The target is human Rho GTPase-activating protein SYDE2: IDAFRHYSFSDQPKCSQYISGLMSVHFYGAEDLKPPRIDSKDVFCAIQVDSVNKARTALLTCRTTFLDMDHTFNIEIENAQHLKLVVFSWEPTPRKNRVCCHGTVVLPTLFRVTKTHQLA

The starting nanobody, numbered sequentially like the target, is: QVQLVESGGGMVQPGGSLRLSCAASGFTFSSYMMSWVRRAPGKGPEWVSSIQSGGSETIYADSVKGRFTISRDNAKNTLYLQMNSLKPEDTALYYCAKEYSEGSIFLFDWGQGTQVTVSS

Folding the sequences together gives this model.
Amino acid sequence: IDAFRHYSFSDQPKCSQYISGLMSVHFYGAEDLKPPRIDSKDVFCAIQVDSVNKARTALLTCRTTFLDMDHTFNIEIENAQHLKLVVFSWEPTPRKNRVCCHGTVVLPTLFRVTKTHQLA
Amino acid sequence: QVQLVESGGGMVQPGGSLRLSCAASGFTFSSYMMSWVRRAPGKGPEWVSSIQSGGSETIYADSVKGRFTISRDNAKNTLYLQMNSLKPEDTALYYCAKEYSEGSIFLFDWGQGTQVTVSS
Repeated sequence: IDAFRHYSFSDQPKCSQYISGLMSVHFYGAEDLKPPRIDSKDVFCAIQVDSVNKARTALLTCRTTFLDMDHTFNIEIENAQHLKLVVFSWEPTPRKNRVCCHGTVVLPTLFRVTKTHQLA
Repeated sequence: QVQLVESGGGMVQPGGSLRLSCAASGFTFSSYMMSWVRRAPGKGPEWVSSIQSGGSETIYADSVKGRFTISRDNAKNTLYLQMNSLKPEDTALYYCAKEYSEGSIFLFDWGQGTQVTVSS
């Protein structure tokens, strides 16, 4: 049983078994991001478990197609099957009195990927 | 329907303190990561802080780290922001936000906001 992960990147990561426990995910960076529109773009990384945002980083200003960061996500998961790291652009567009953010999503590009271990 | 009602804003001198509250309804509050976002006059939304669904992990924008504390009471469906050592640049409309994703788009549900004004 593995309660520890280095990295897990994929548009569809899927464990063969459901896992539960405390998980630490170390994220060093991303490449081949969608370029900023003109000058720069604030971005953040979120870790999703079964399509639910469990944790996120603070915002970083990105002027290039890559991020160099050193971040550890410590998340509590229960009966998880899918793990996904997503880099979102922070481009909120207020509408009405309920403000919704509209971001340019850098969908999962093949990032530097390390082995993922299961818990059962 | 998701409803978020912020309160606790007001006028305060530099160096002062305020505690914001957000009453949440219309969703299972304890299942979602929650955030505070602020909007200064003439500027777009700025992410301030986030807290995991169980309250175990918190993160802050560099501009507020060490001065602000996010917390939640899942039994009362309430999110809090304790703001200490307030500065004029903290003047903004503060929103309680439920973060979520729809496909490749990052979104917020947020309330009407509560005004914080820091002036001498």

All structures and effects on binding described here are computed, not measured.

## Mutant 1

What does I59L+S101V+F108Y do to the starting nanobody?

In CDR2, I59 rests against target R56 and T57. In CDR3, S101 hydrogen-bonds to target Q48 and N53, and F108 touches target W90. Predicted binding is greatly reduced, with no reliable bound arrangement, so the start remains the parent sequence. Losing a hydroxyl at 101 or adding one beside W90 could be responsible, but the mutations are not tested separately.

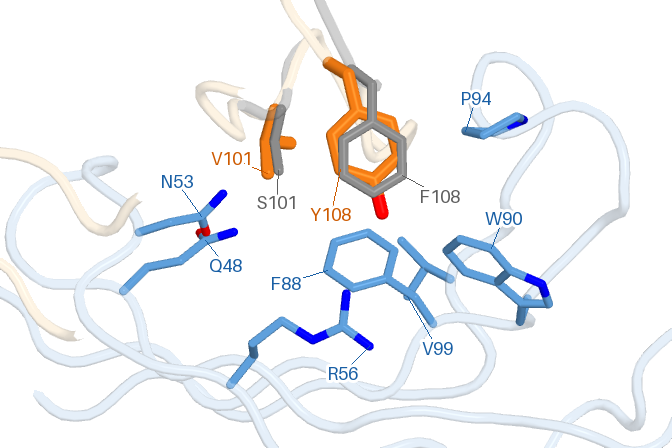
F108Y and S101V near target Q48, N53 and W90, with old side chains gray, new ones orange and target residues blue. Here and below, any dashes link polar atoms that lie close in one sampled model; the description keeps to bonds found in a majority of the models.

## Mutant 2

How does Q52Y+S101T+L107F fare?

Q52 in CDR2 only grazes the target around K54 and A55, S101 bonds to target Q48 and N53, and L107 in CDR3 touches target C100. Predicted binding is improved, and this becomes the parent sequence. Y52 lies against target A55 and hydrogen-bonds to the R56 backbone, T101 bonds to target Q48 and the S51 backbone, and F107 reaches target R98 as well as C100. The larger side chains may together fill the interface better.

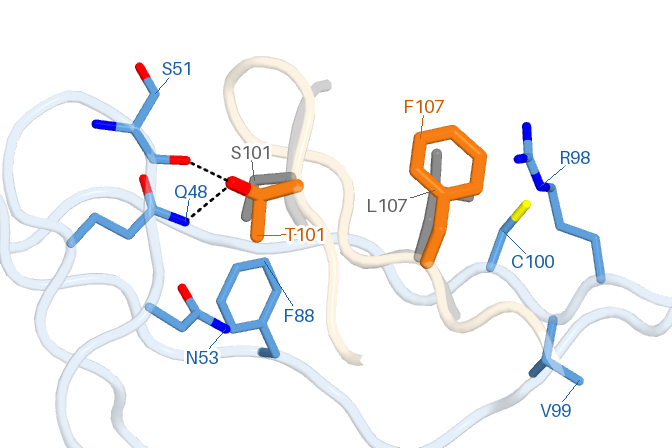
S101T and L107F with target Q48, S51, R98 and C100.

## Mutant 3

What follows from Y52Q+E99Q?

Y52 contacts target A55 and the R56 backbone, while E99 in CDR3 forms a salt bridge with R56. The predicted effect is strongly negative, and the pair is dropped. No dependable complex emerges, plausibly because R56 loses both a backbone partner and an opposite charge.

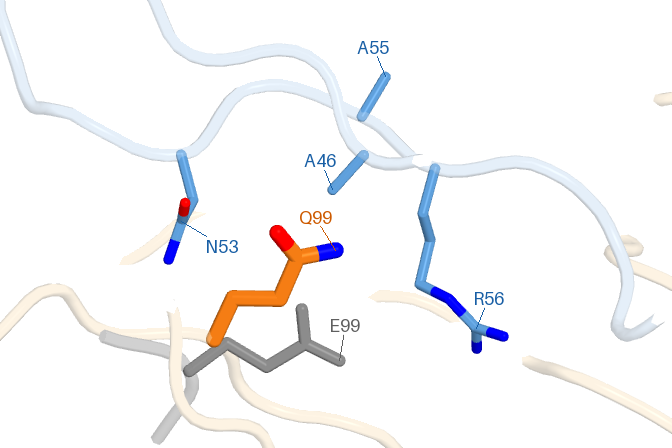
E99Q beside target N53, A55 and R56.

## Mutant 4

What does M33F do in CDR1?

M33 lies against target A55 and R56. Predicted binding is much weaker, so methionine stays. F33 touches only R56, and although hydrogen bonds form elsewhere, those from binder P45, Y52 and T101 to target W90, R56 and Q48, respectively, disappear. The rigid ring may shift how the nanobody sits.

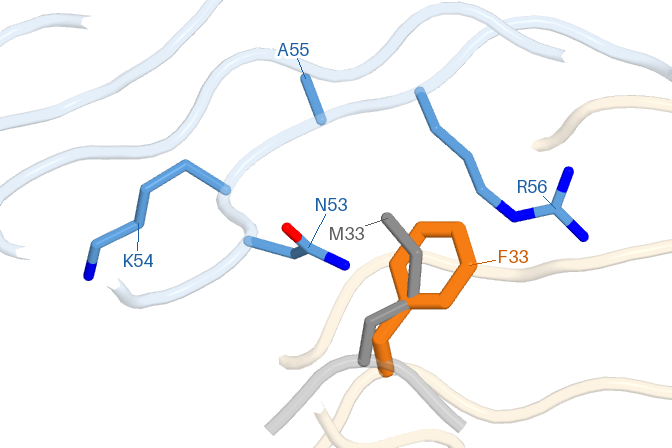
M33F with target N53, K54, A55 and R56.

## Mutant 5

And M33Y?

This replaces the same methionine beside target A55 and R56. It is expected to hurt, though less than phenylalanine, and is not kept. Y33 spans target N53 through R56, but binder Y52 loses its bond to the R56 backbone and framework W47 loses contact with target L59. Broader local contact apparently fails to offset the disturbance nearby.

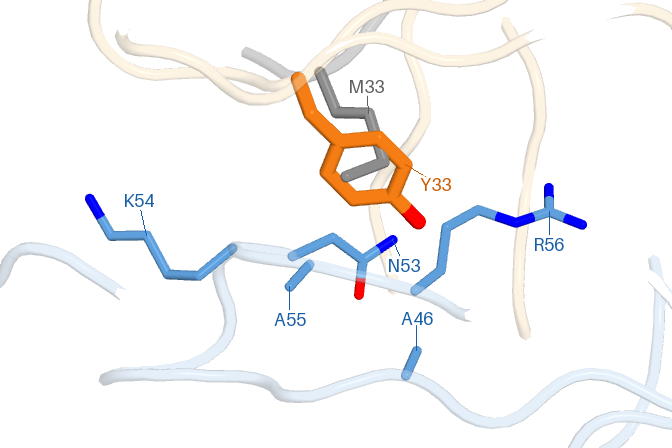
M33Y alongside target N53 through R56.

## Mutant 6

What happens with S50K+Y52Q+F107L?

S50 in CDR2 only brushes target R56, Y52 engages target A55 and R56, and F107 covers target R98 and C100. Predicted binding is sharply reduced, with no credible placement, and the parent sequence stands. Two mutations from mutant 2 are undone, and lysine may also repel the positively charged R56.

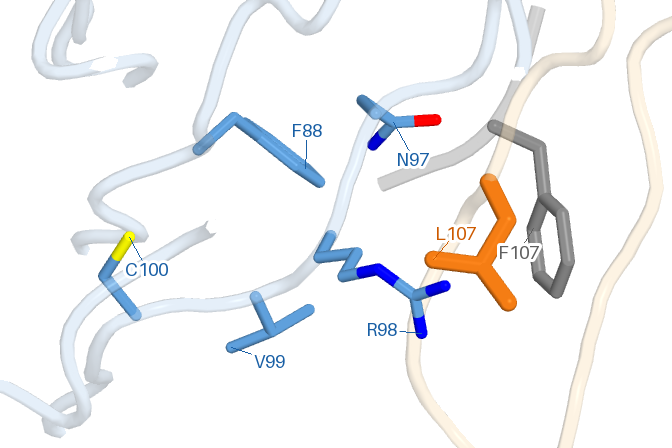
F107L near target R98, V99 and C100.

## Mutant 7

How does M33W+I59L compare with the parent sequence?

M33 touches target A55 and R56, and I59 touches target R56, T57 and A58. Predicted binding is stronger, and both mutations carry forward. W33 covers target N53 through R56, binder L59 retains R56 and T57, and binder S50 gains a hydrogen bond to R56, although T101 lets go of target Q48. Unlike F33 and Y33, W33 leaves the Y52 hydrogen bond intact, which may matter, but neither mutation is tested alone.

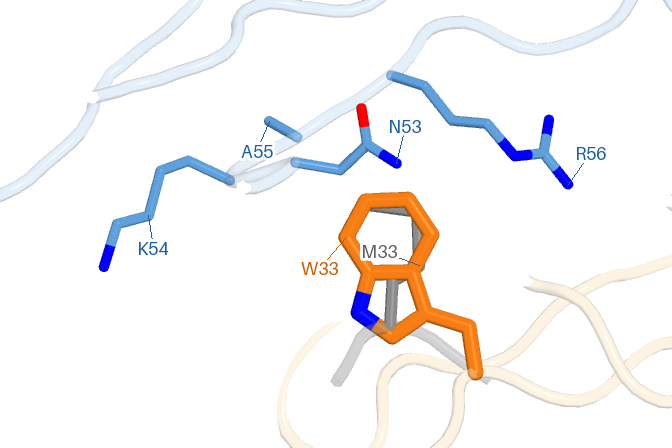
M33W with target N53, K54, A55 and R56.

## Mutant 8

What is the effect of F107M?

The F107 ring rests on target R98 and C100. The mutation is expected to hurt badly and is discarded. The model finds no convincing complex, suggesting that flexible methionine cannot replace a broad, flat ring against this arginine and cysteine.

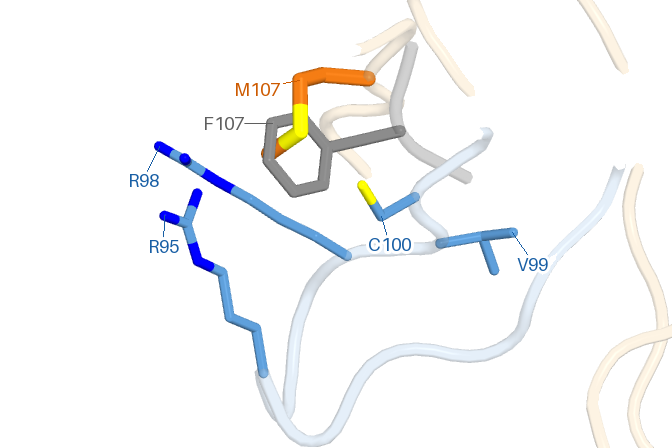
F107M beside target R98, V99 and C100.

## Mutant 9

What about D109S?

D109 in CDR3 lies against target R98 and forms a salt bridge with it. Predicted binding is far weaker, so aspartate stays. The mutant has no well-defined bound position, probably because neutral serine cannot balance the arginine's charge.

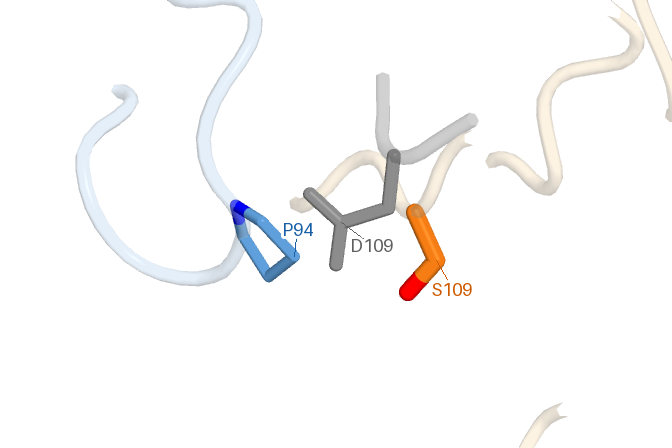
D109S near target P94, with the old binder laid onto the new pose.

## Mutant 10

How does E99W turn out?

E99 pairs its negative charge with target R56. The predicted effect is strongly negative, and glutamate is retained. No trustworthy arrangement is found. Tryptophan removes the charge and adds considerable bulk, and either could disrupt the site.

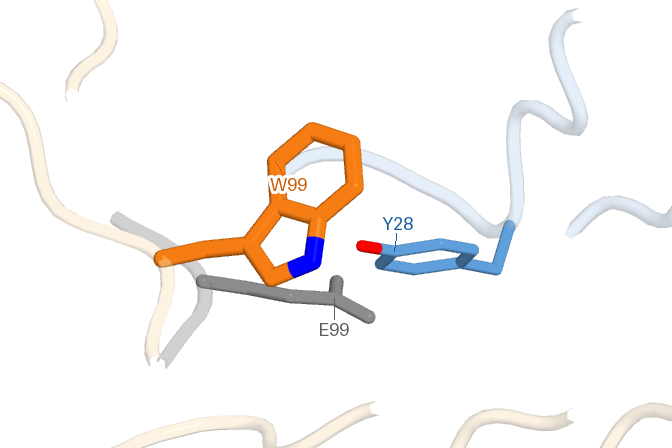
E99W near target Y28, with the old binder superimposed on the new pose.

## Mutant 11

What does S104N+F106Y do in CDR3?

S104 shares a backbone hydrogen bond with target G103. F106 shares one with target C101 and nestles against F44, R56 and F88. Predicted binding is improved, making this the parent sequence. Those contacts all persist, while N104 adds packing and another hydrogen bond to the G103 backbone, and Y106 hydrogen-bonds to R56. The new polar groups seem to fit without disturbing the backbone pairing.

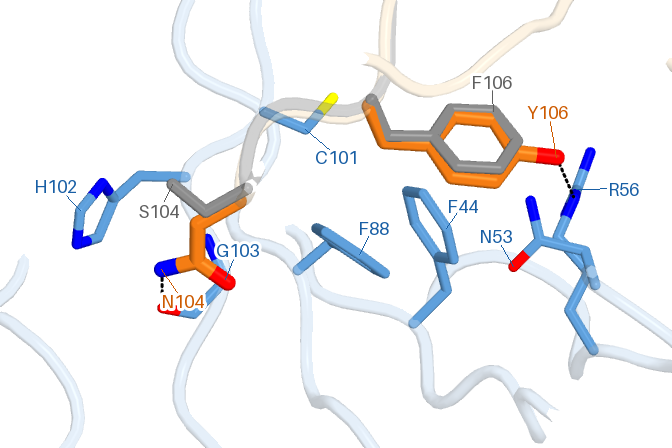
F106Y and S104N among target F44, R56, F88, C101 and G103.

## Mutant 12

Where does E99Q+Y106F lead?

Both residues engage target R56, E99 through its salt bridge and Y106 through packing and a hydrogen bond. Predicted binding is greatly reduced, no reliable complex forms, and neither mutation is kept. Glutamine is about the size of glutamate, so lost charge is a likely cause, although Y106F may contribute.

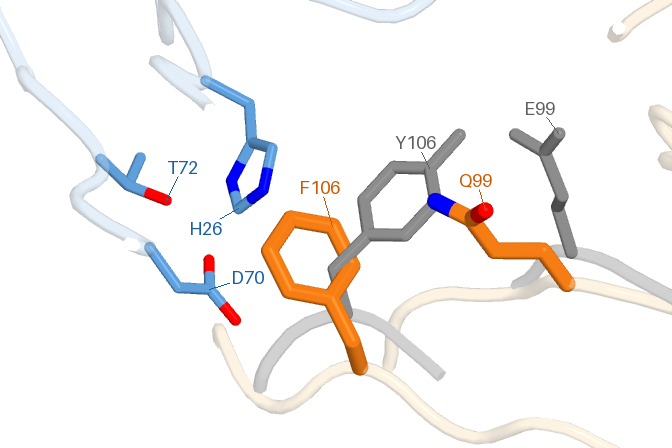
Y106F and E99Q with target H26, D70 and T72, the old binder overlaid on the new pose.

## Mutant 13

What does N104S do on its own?

N104 touches target G103 and hydrogen-bonds to its backbone. Predicted binding is essentially unchanged, and the parent sequence keeps asparagine. S104 makes only glancing contact, which suggests that F106Y supplies most of the gain in mutant 11. Yet Y106 loses its hydrogen bond to target R56 here, so that bond alone does not explain the gain.

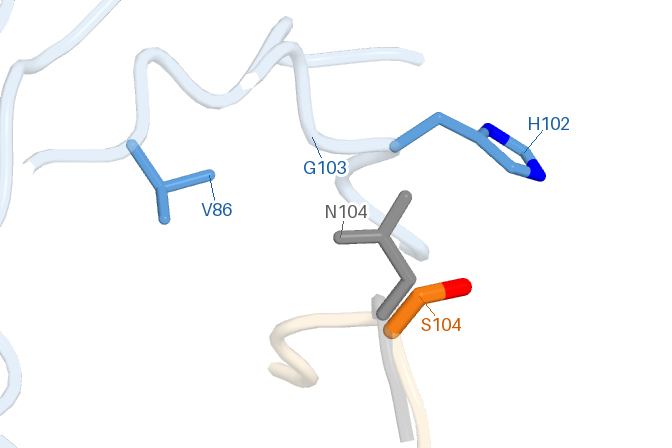
N104S near target V86, H102 and G103.

## Mutant 14

How does the interface respond to T101Y?

T101 now sits just at the edge of target Q48 and N53. Predicted binding is weaker, so threonine remains. Y101 hydrogen-bonds to Q48 and presses against Q48, N53 and F88, but binder Y52 and N104 lose their bonds to the backbones of target R56 and G103. Making room for the ring may pull other parts of the interface out of line.

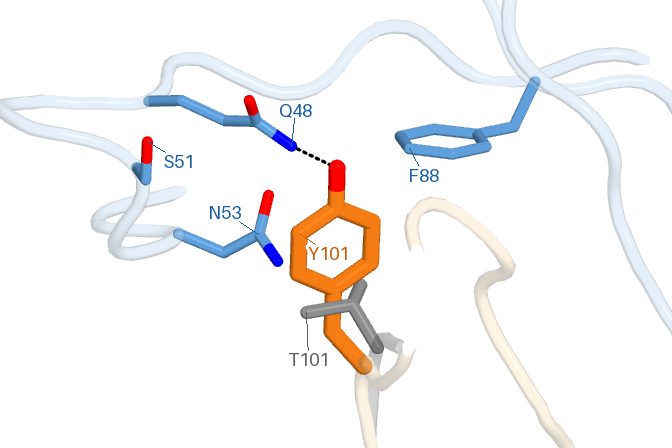
T101Y with target Q48, S51, N53 and F88.

## Mutant 15

What comes of E99A+N104S?

E99 forms the salt bridge to target R56, and N104 bonds to target G103. The pair is expected to hurt severely, gives no convincing bound structure and is rejected. Because N104S alone is about neutral, E99A is the likely cause, consistent with every other mutant that removes this charge.

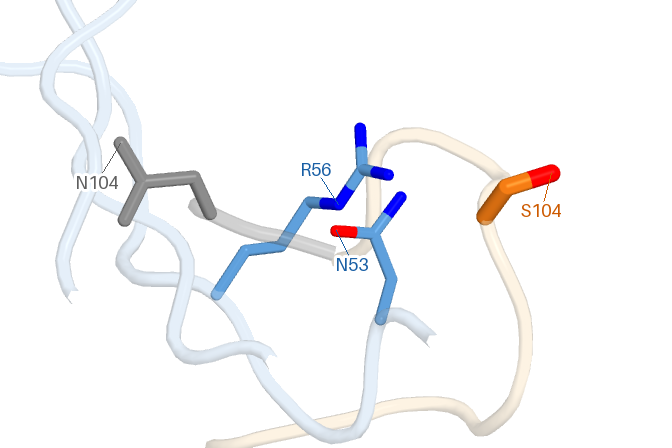
N104S with target N53 and R56, the old binder laid onto the new pose.

## The resulting design

Which sequence ranks highest?

Mutant 11 does, with predicted binding far stronger than at the start. It carries M33W+Q52Y+I59L+S101T+S104N+F106Y+L107F.

Its sequence is: QVQLVESGGGMVQPGGSLRLSCAASGFTFSSYWMSWVRRAPGKGPEWVSSIYSGGSETLYADSVKGRFTISRDNAKNTLYLQMNSLKPEDTALYYCAKEYTEGNIYFFDWGQGTQVTVSS

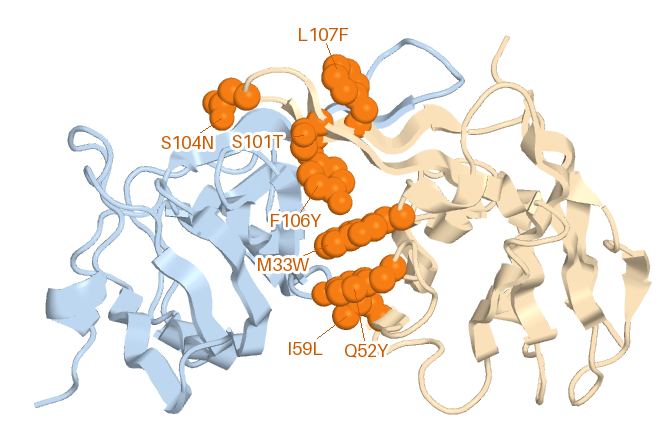
The final complex, with the target pale blue, the binder pale orange and side chains that differ from the start as orange spheres.

What does SYDE2 want from a binder?

The predictions favor acidic partners for two target arginines: E99 for R56 and D109 for R98. Around these they favor aromatic side chains, with Y106 against target F44, R56 and F88, and F107 against target R98 and C100. W33 and Y52 cover the target around A55 and R56, though each is favored as part of a combination.

CDR3 also pairs its backbone with target V99, C101 and G103, and framework W110 extends this pairing to N97. Binder V37, P45, W47 and F108 surround target W90. Position 104 accepts serine or asparagine, while 101 is better as a small threonine than as tyrosine.

The predictions argue against removing either acid, replacing the ring at 107 with methionine, or putting phenylalanine or tyrosine at 33. Added bulk is disfavored where its new contacts come at the cost of existing hydrogen bonds to the target's backbone.